The target was the RNA-binding protein KhpA: MDLLTFIVRELVTKPDEVSVKETNKGNTVIFELSVAPEDTGKIIGKNGKRAQAIRSIMKAKYAKSGKRVVVDILG

The starting binder was a 117-residue nanobody (VHH): QLQLVESGGGLVQAGGSLRLSCTASGSTSAMGWFRQGPGKEREFVASIRSSDGRTYYVDSVKGRFTISRDNAKNTLYLQMNSLKSEDTAVYYCAAGYYRSGTLNLHWGKGTRVTVSS

Folding the sequences together gives this model.
């Protein structure tokens, strides 16, 4: 949660509208990321490259625990 | 390759102060401090946003820690006052580098802070 928030606040124009909800379901941790509507494209990036990078960073954080990581970008 | 070098850690008595530094080898975007205490996961401490200089803190350090940044020196600081035993941790500098629609996250090697009672 805190790592994802740190990353996303830099990318958006309305950092105070960034929120993250973390849910643990068994061996899966789910992050529901919400941003201002005008910031959604900044999080996804060209061809989804930025979203892919964000997911890779979050997966690396949990690599040793073996948890599955889901980052769900809400629009 | 971007390198982050932390310094300023050490042994200090509770109530004391330390100032951590993190020097980056090149330009960065967001910078922040994380810490990992004994037997704990790495946790967010403080960050500073590159575009407007806004700062964010975990609640447990608000009023005691101050993050600042000297962009001319590519250096991030963490002034830690009123230290408590629960502040004992390895402190890591983190920096984002955003390029070509992607981003990379870089970590320093850490600097150890031990707060004795």
């Amino acid at each position: 949660m805190d790592l994802l928030t740190f990353i996303v606040r830099e990318l958006v124009t309305k950092p105070d509208e960034v929120s993250v909800k973390e849910t643990n379901k068994g061996n899966t941790v789910i992050f529901e990321l919400s941003v201002a509507p005008e910031d959604t494209g900044k999080i996804i990036g060209k061809n989804g490259k930025r979203a892919q990078a964000i997911r890779s960073i979050m997966k690396a954080k949990y690599a040793k625990s073996g948890k599955r990581v889901v980052v769900d970008i809400l629009g | 390759q971007l390198q982050l070098v932390e310094s300023g850690g050490g042994l200090v008595q509770a109530g004391g102060s330390l100032r951590l530094s993190c020097t980056a080898s090149g330009s960065t975007s967001a910078m922040g401090w994380f810490r990992q205490g004994p037997g704990k996961e790495r946790e967010f401490v403080a960050s500073i946003r590159s575009s407007d200089g806004r700062t964010y803190y975990v609640d447990s350090v608000k009023g005691r820690f101050t993050i600042s940044r000297d962009n001319a020196k590519n250096t991030l600081y963490l002034q830690m006052n009123s230290l408590k035993s629960e502040d004992t941790a390895v402190y890591y500098c983190a920096a984002g580098y955003y390029r070509s629609g992607t981003l990379n996250l870089h970590w320093g090697k850490g600097t150890r802070v031990t707060v004795s009672s």

The site was mostly helical. Target L3, F6, I7, L11, A53, I54 and I57 formed its hydrophobic part, accompanied by charged D2, R9, E10, D16 and R50, by P15, and by loop residues V12 and T13. The starting binder, which was the first lead, met target L3 and F6 with side chains such as F34 and made polar contacts between target R9 and D16.

Numbering runs sequentially along each chain and follows no antibody scheme. Every structure and binding outcome here was computed, and none was measured.

## Step 1: S29T/Y56D

S29T/Y56D made the nanobody a much looser predicted binder than the current lead. Binder S29 had rested against target E10, and binder Y56 against target R9. The variant could not be placed reliably on the target, so no new contacts were available to explain the loss or assign it to either mutation.

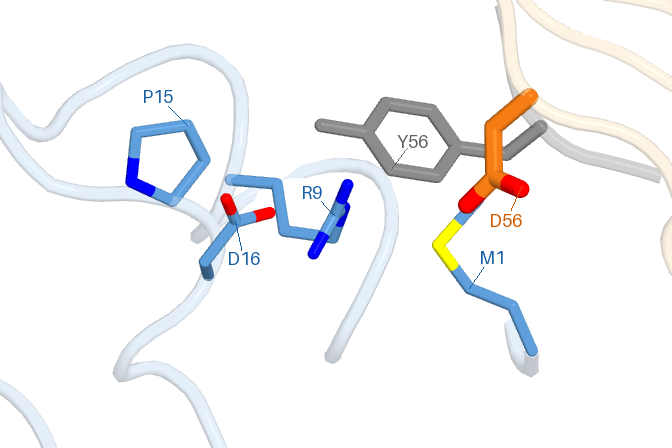
Y56D near target R9, P15 and D16, with the old side chain gray, the new one orange and target residues blue. Only one of the repeated predictions is pictured each time, with dashes for its possible hydrogen bonds; the text goes by what most predictions agree on, which may be fewer bonds.

## Step 2: R54H/L103I

With R54H/L103I, predicted affinity was neither clearly raised nor lowered, and the current lead stayed. Binder H54 gave up the arginine's salt bridge to target D16 and its contact with P15. Binder I103 kept target A53, I54 and I57 but exchanged L11 for I7, while binder L105 left target I57. The pair was tolerated, though opposing effects could have cancelled.

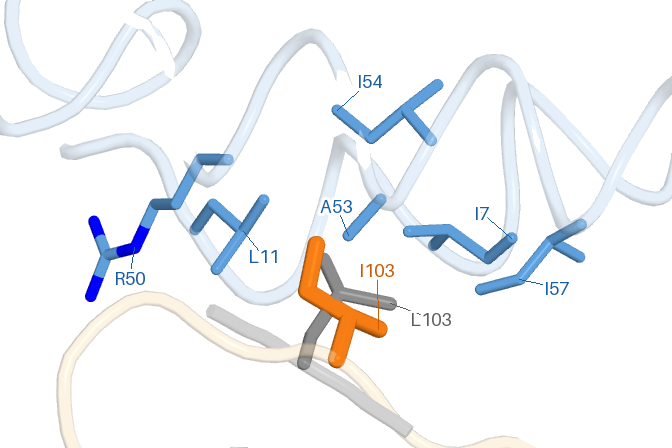
L103I among target I7, L11, A53, I54 and I57.

## Step 3: L105Q

After L105Q, the binder was predicted to hold the target far more loosely than the current lead did. The leucine had lain against target L3 and I57, and the variant gave no dependable bound structure. A polar amide was probably a poor partner for these hydrocarbon side chains.

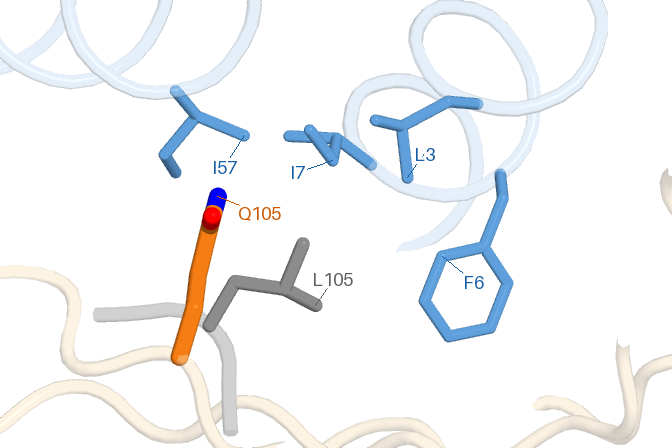
L105Q laid onto the earlier design's pose, with target L3, F6, I7 and I57.

## Step 4: R49T

The computed affinity for R49T showed a decline from the current lead. Binder R49 had hydrogen-bonded to the backbone of target R9 and V12 and touched P15, whereas threonine only grazed target R9 and E10. It was probably too short to replace those bonds, and new contacts elsewhere, including binder Y56 with target D16, did not compensate.

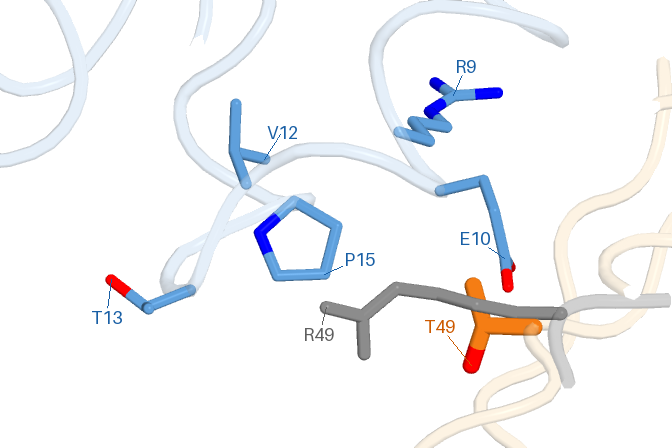
R49T beside target R9, E10, V12 and P15.

## Step 5: N104G

Variant N104G brought a gain in predicted affinity and became the current lead. The asparagine had made no consistent target contact, and glycine only brushed target I57, so the contacts explained little. Glycine's backbone freedom may have helped the flanking binder leucines, L103 and L105, to settle.

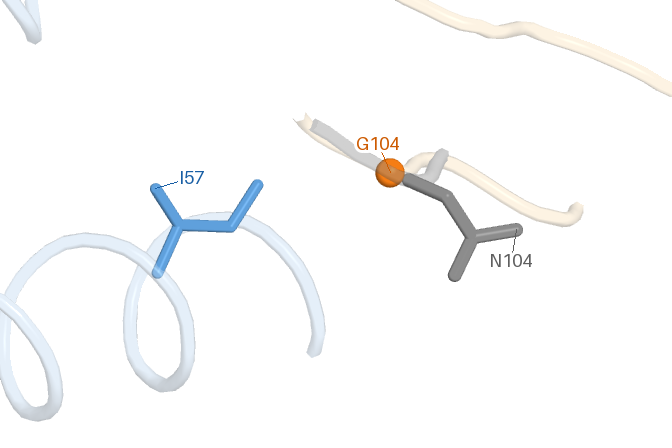
N104G with target I57.

## Step 6: S29H/G96L

S29H/G96L made a tighter predicted binder, and both mutations were carried forward. Binder G96 had scarcely reached target F6, but leucine lay against F6, I7 and E10. Binder H29 touched target E10 as serine had. Binder A94 lost target F6, and binder L103 lost target I54. Better coverage of the hydrophobic helix face was a plausible cause, but neither mutation was tested alone.

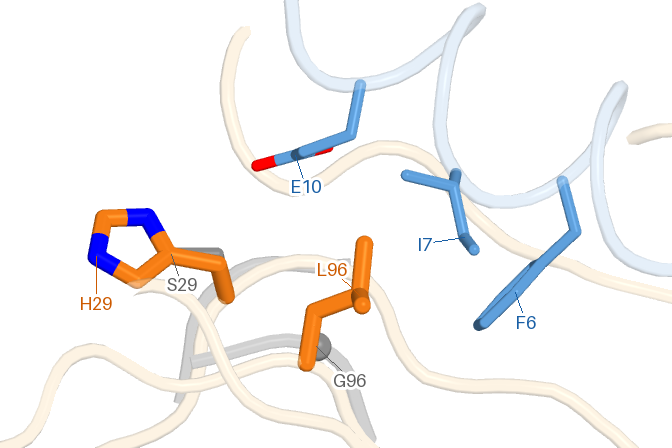
G96L and S29H with target F6, I7 and E10.

## Step 7: S50W

With S50W, modelled affinity was raised, and the variant became the current lead. Binder S50 had hydrogen-bonded to target E10 through both backbone and side chain, yet tryptophan made no lasting target contact. Instead, binder S47 bonded to target E10, binder H29 bonded to that residue's backbone, and binder F44 reached target F6. Binder A30 lost some contacts, and binder R49 lost its bond to target R9. The benefit was presumably indirect, arising from this rearrangement.

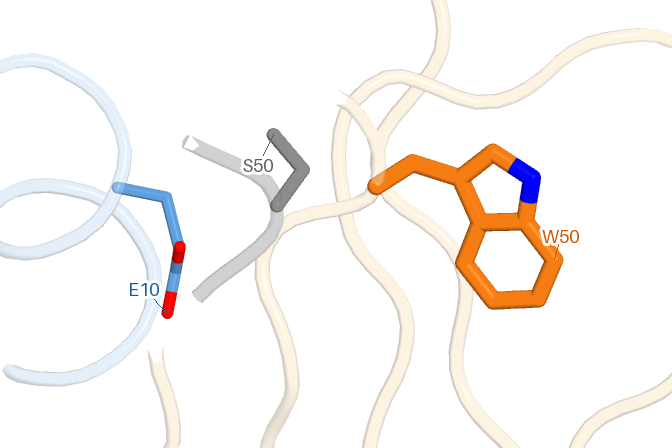
S50W with target E10.

## Step 8: R54Y/Y56F

After R54Y/Y56F, the binder was expected to hold on far more loosely. In the current lead, binder R54 now made the hydrogen bonds to the backbone of target R9 and V12 that binder R49 had originally supplied. Tyrosine kept target P15 and bonded to D16 but lost those backbone bonds. Binder F56 kept target R9 and lost P15. Either mutation could have contributed.

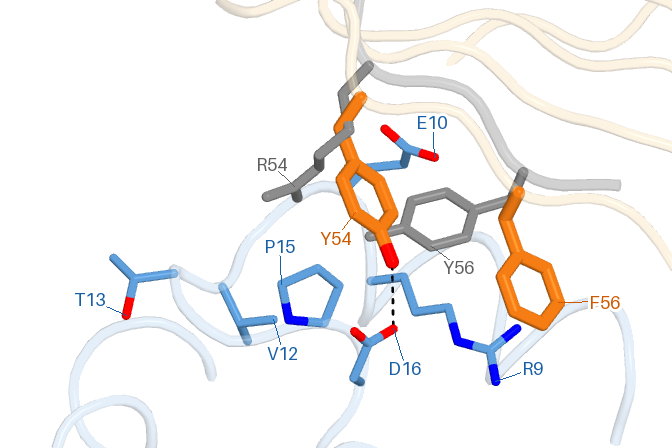
R54Y and Y56F near target R9, V12, P15 and D16.

## Step 9: R54I

The prediction for R54I was a steep decline in affinity from the current lead. Isoleucine lost the bonds to the backbone of target R9 and V12 and the contact with P15. Binder R49 took over some of this, but binder H29 left target E10. Arginine's reach and hydrogen-bond donors appeared important in this arrangement. Histidine had been tolerated in step 2, when binder R54 was not yet making those bonds.

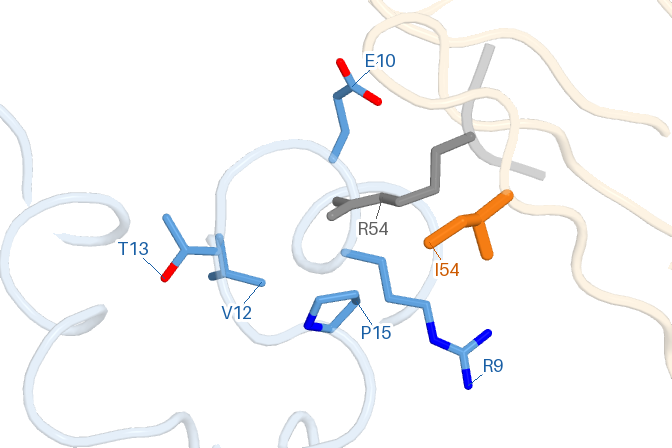
R54I beside target R9, V12 and P15.

## Step 10: H29D/L105P

Variant H29D/L105P showed a large loss in computed affinity. Binder D29 lost the histidine's bond to the backbone of target E10 and hardly met that residue, while binder P105 still touched target L3 and I57. An acid near a target glutamate and proline's restricted backbone were both plausible costs, which this step could not separate.

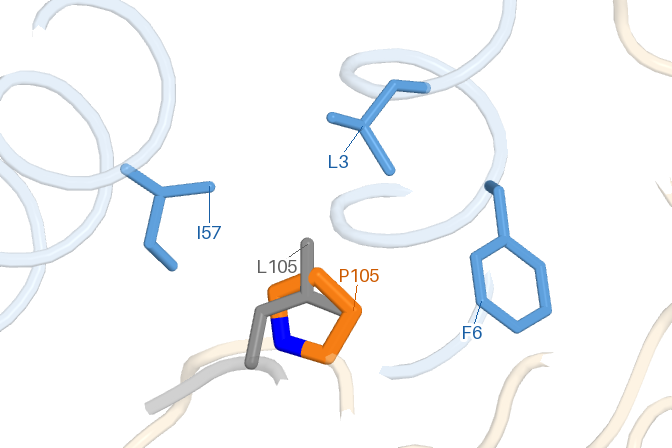
L105P with target L3, F6 and I57.

## Step 11: M31F/L105V

M31F/L105V gave a much looser modelled binder than the current lead. Binder position 31 only skimmed target F6 with either side chain. The shorter binder V105 kept target I57 but traded L3 for I7, and binder F34 and F44 lost interactions with target D2. Poorer coverage of target L3 may have mattered, as may the added bulk at binder position 31.

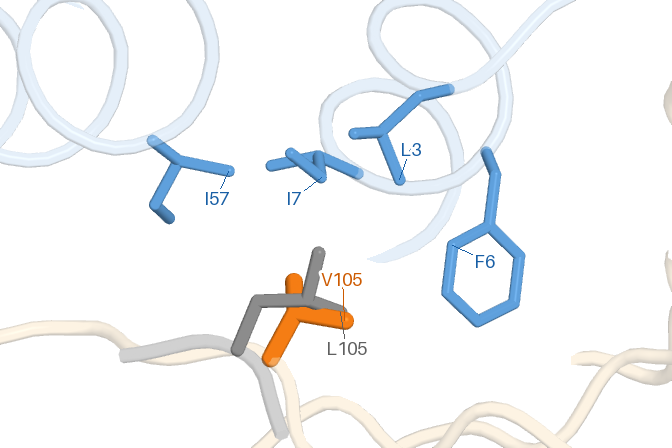
L105V among target L3, F6, I7 and I57.

## Step 12: L96V/G104E

With L96V/G104E, predicted affinity was lowered relative to the current lead. Binder V96 retained target F6 and I7 but no longer reached E10, which binder H29 also lost. Binder E104 found no stable partner on the target. The smaller side chain at 96, the loss of glycine's flexibility, or both could have been responsible.

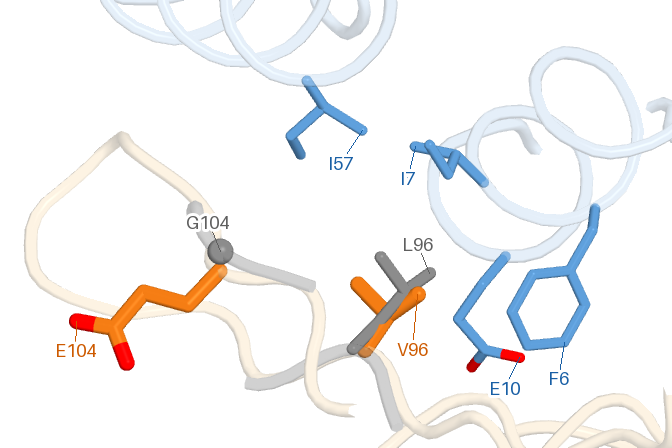
L96V and G104E with target F6, I7, E10 and I57.

## Step 13: Y98L

After Y98L, the binder's predicted hold was looser than the current lead's. Tyrosine had only lightly met target L11 and R50, while leucine sat more firmly against target R50, so the local contacts did not explain the result. Hydrogen bonds lost elsewhere, from binder S47 to target E10 and from binder R54 to target V12, suggested an indirect cost.

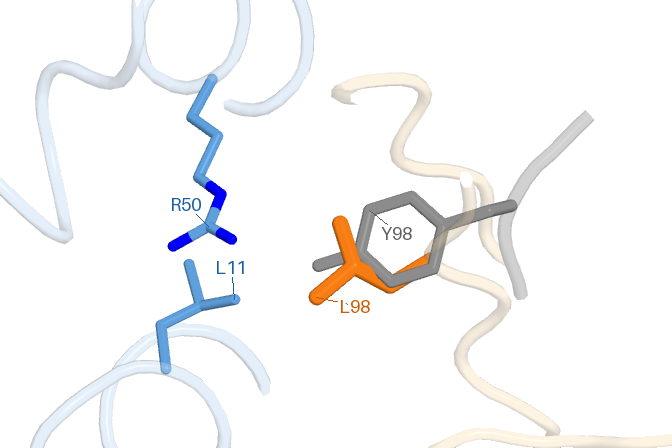
Y98L near target L11 and R50.

## Step 14: R49E

The modelled affinity for R49E fell far below that of the current lead. Binder R49 had lain against target E10, and the mutation put a negative charge beside that acid. Binder F34 and F44 also lost interactions with target D2. Charge repulsion probably added to the cost of removing arginine, already seen with neutral threonine.

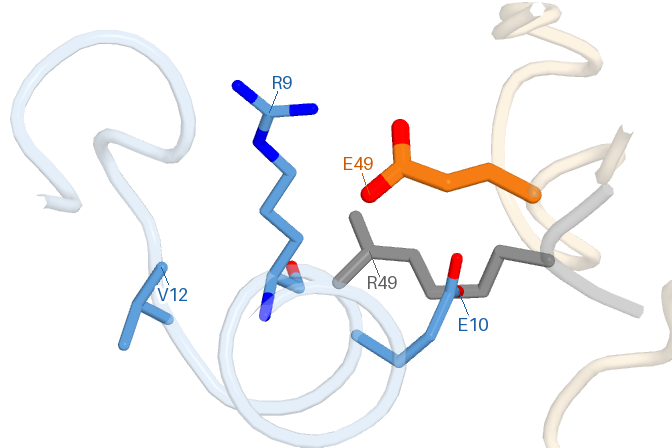
R49E beside target R9, E10 and V12.

## Step 15: H29E/L105F

Variant H29E/L105F produced a large loss in predicted affinity. Binder E29 lost the histidine's hold on target E10, consistent with repulsion between acids. Binder F105 kept target L3 and I57 and added F6, but binder F34 came away from target D2 and L3. The ring may have displaced neighbouring contacts, although its effect was not isolated.

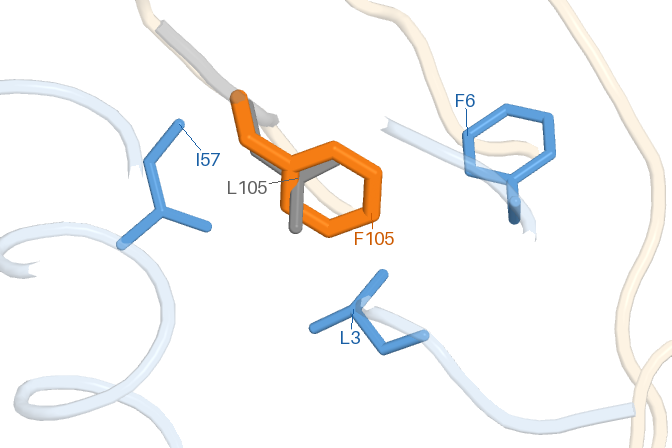
L105F with target L3, F6 and I57.

## Step 16: L96Y

L96Y made the nanobody a far looser predicted binder. Tyrosine kept leucine's contacts with target F6, I7 and E10 and added a hydrogen bond to the I7 backbone. However, binder H29 lost target E10, and binder F34 lost target D2. The larger side chain seemed to fit only at the expense of the surrounding interface.

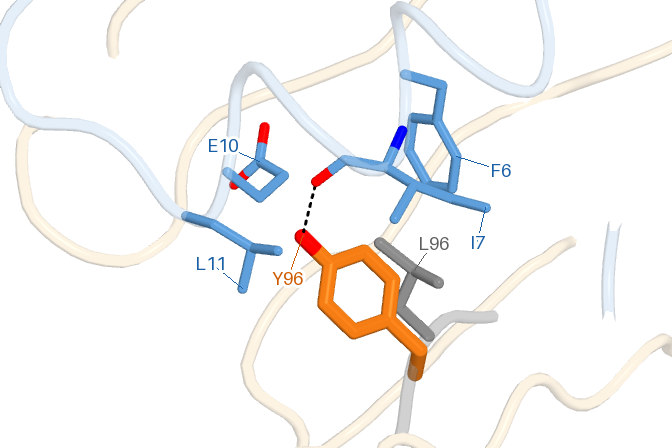
L96Y among target F6, I7, E10 and L11.

## Step 17: G32N

With G32N, computed affinity was sharply lowered. Binder G32 had made only glancing contact with target F6, and the variant had no trustworthy placement on the target. There may have been no room for a side chain here, but the contacts could not establish that.

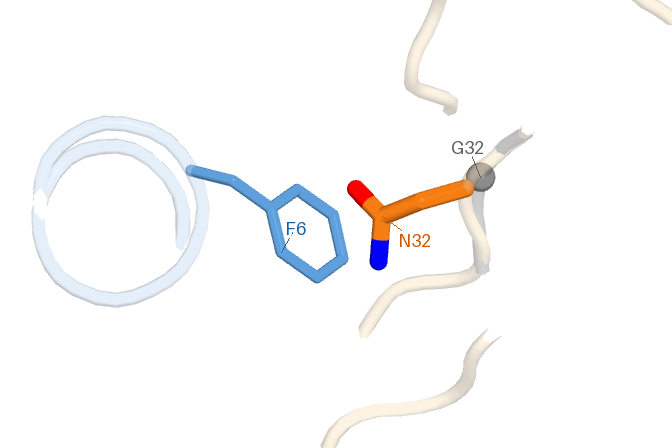
G32N laid onto the earlier design's pose, with target F6.

## Step 18: L105W

After L105W, the binder was predicted to hold the target much more loosely than the current lead did. Tryptophan added target F6 and I7 to leucine's partners, L3 and I57. Meanwhile, binder F34 and F44 lost interactions with target D2, and binder H29 no longer rested against target E10. As at position 96, extra bulk appeared to gain local contact while disturbing the wider fit.

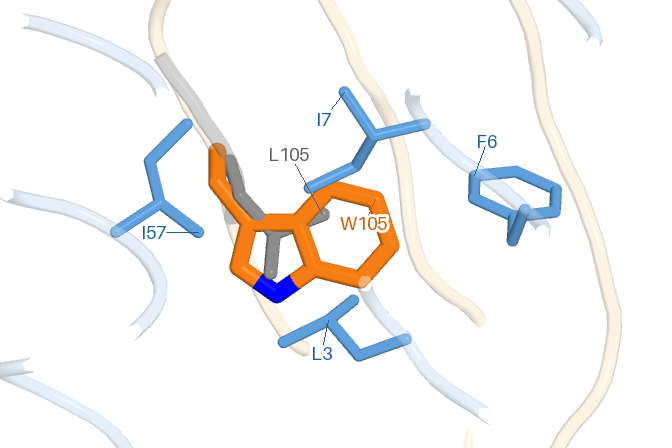
L105W among target L3, F6, I7 and I57.

## The resulting design

The best design was the lead from step 7, carrying S29H/S50W/G96L/N104G. Its predicted binding was far better than that of the start, and its interface was modelled with confidence.

Its sequence was: QLQLVESGGGLVQAGGSLRLSCTASGSTHAMGWFRQGPGKEREFVASIRWSDGRTYYVDSVKGRFTISRDNAKNTLYLQMNSLKSEDTAVYYCAALYYRSGTLGLHWGKGTRVTVSS

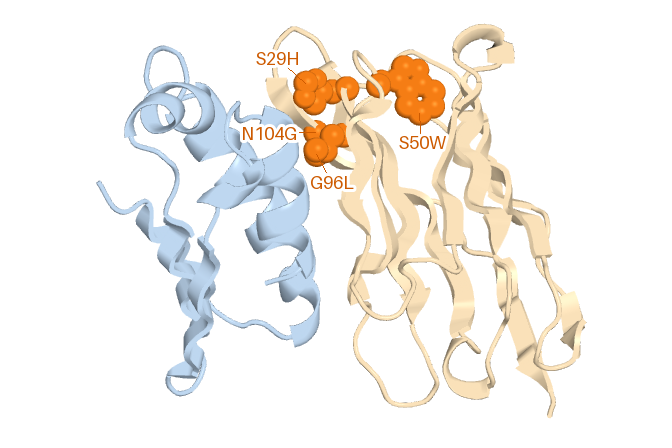
The whole final complex, with the target pale blue, the binder pale orange and the side chains of S29H/S50W/G96L/N104G as orange spheres.

## What KhpA wants from a binder

The predictions favored medium-sized hydrophobic side chains against the helices: binder L96 on target F6 and I7, binder L103 on target L11 and I57, and binder L105 on target L3 and I57. Aromatic binder residues F34, F44 and W107 completed the cover around target D2, L3 and F6. Glycine was preferred at binder positions 32 and 104, tryptophan at 50 and tyrosine at 98, despite little direct contact.

On the polar side, the predictions favored hydrogen bonds from binder H29 and S47 to target E10, and from binder R54 to the backbone of target R9 and V12. Binder R49 supplied a positive charge beside target E10, and binder Y56 lay against target R9 and P15.

They argued against replacing either binder arginine in the final arrangement, and against acids near target E10, most clearly at binder position 49 and, from paired mutations only, at 29. They also disfavored tyrosine at binder position 96 and every variant that replaced binder L105, whether with a polar, smaller or larger residue. At both positions, leucine was predicted to serve better than an aromatic ring that made more contact.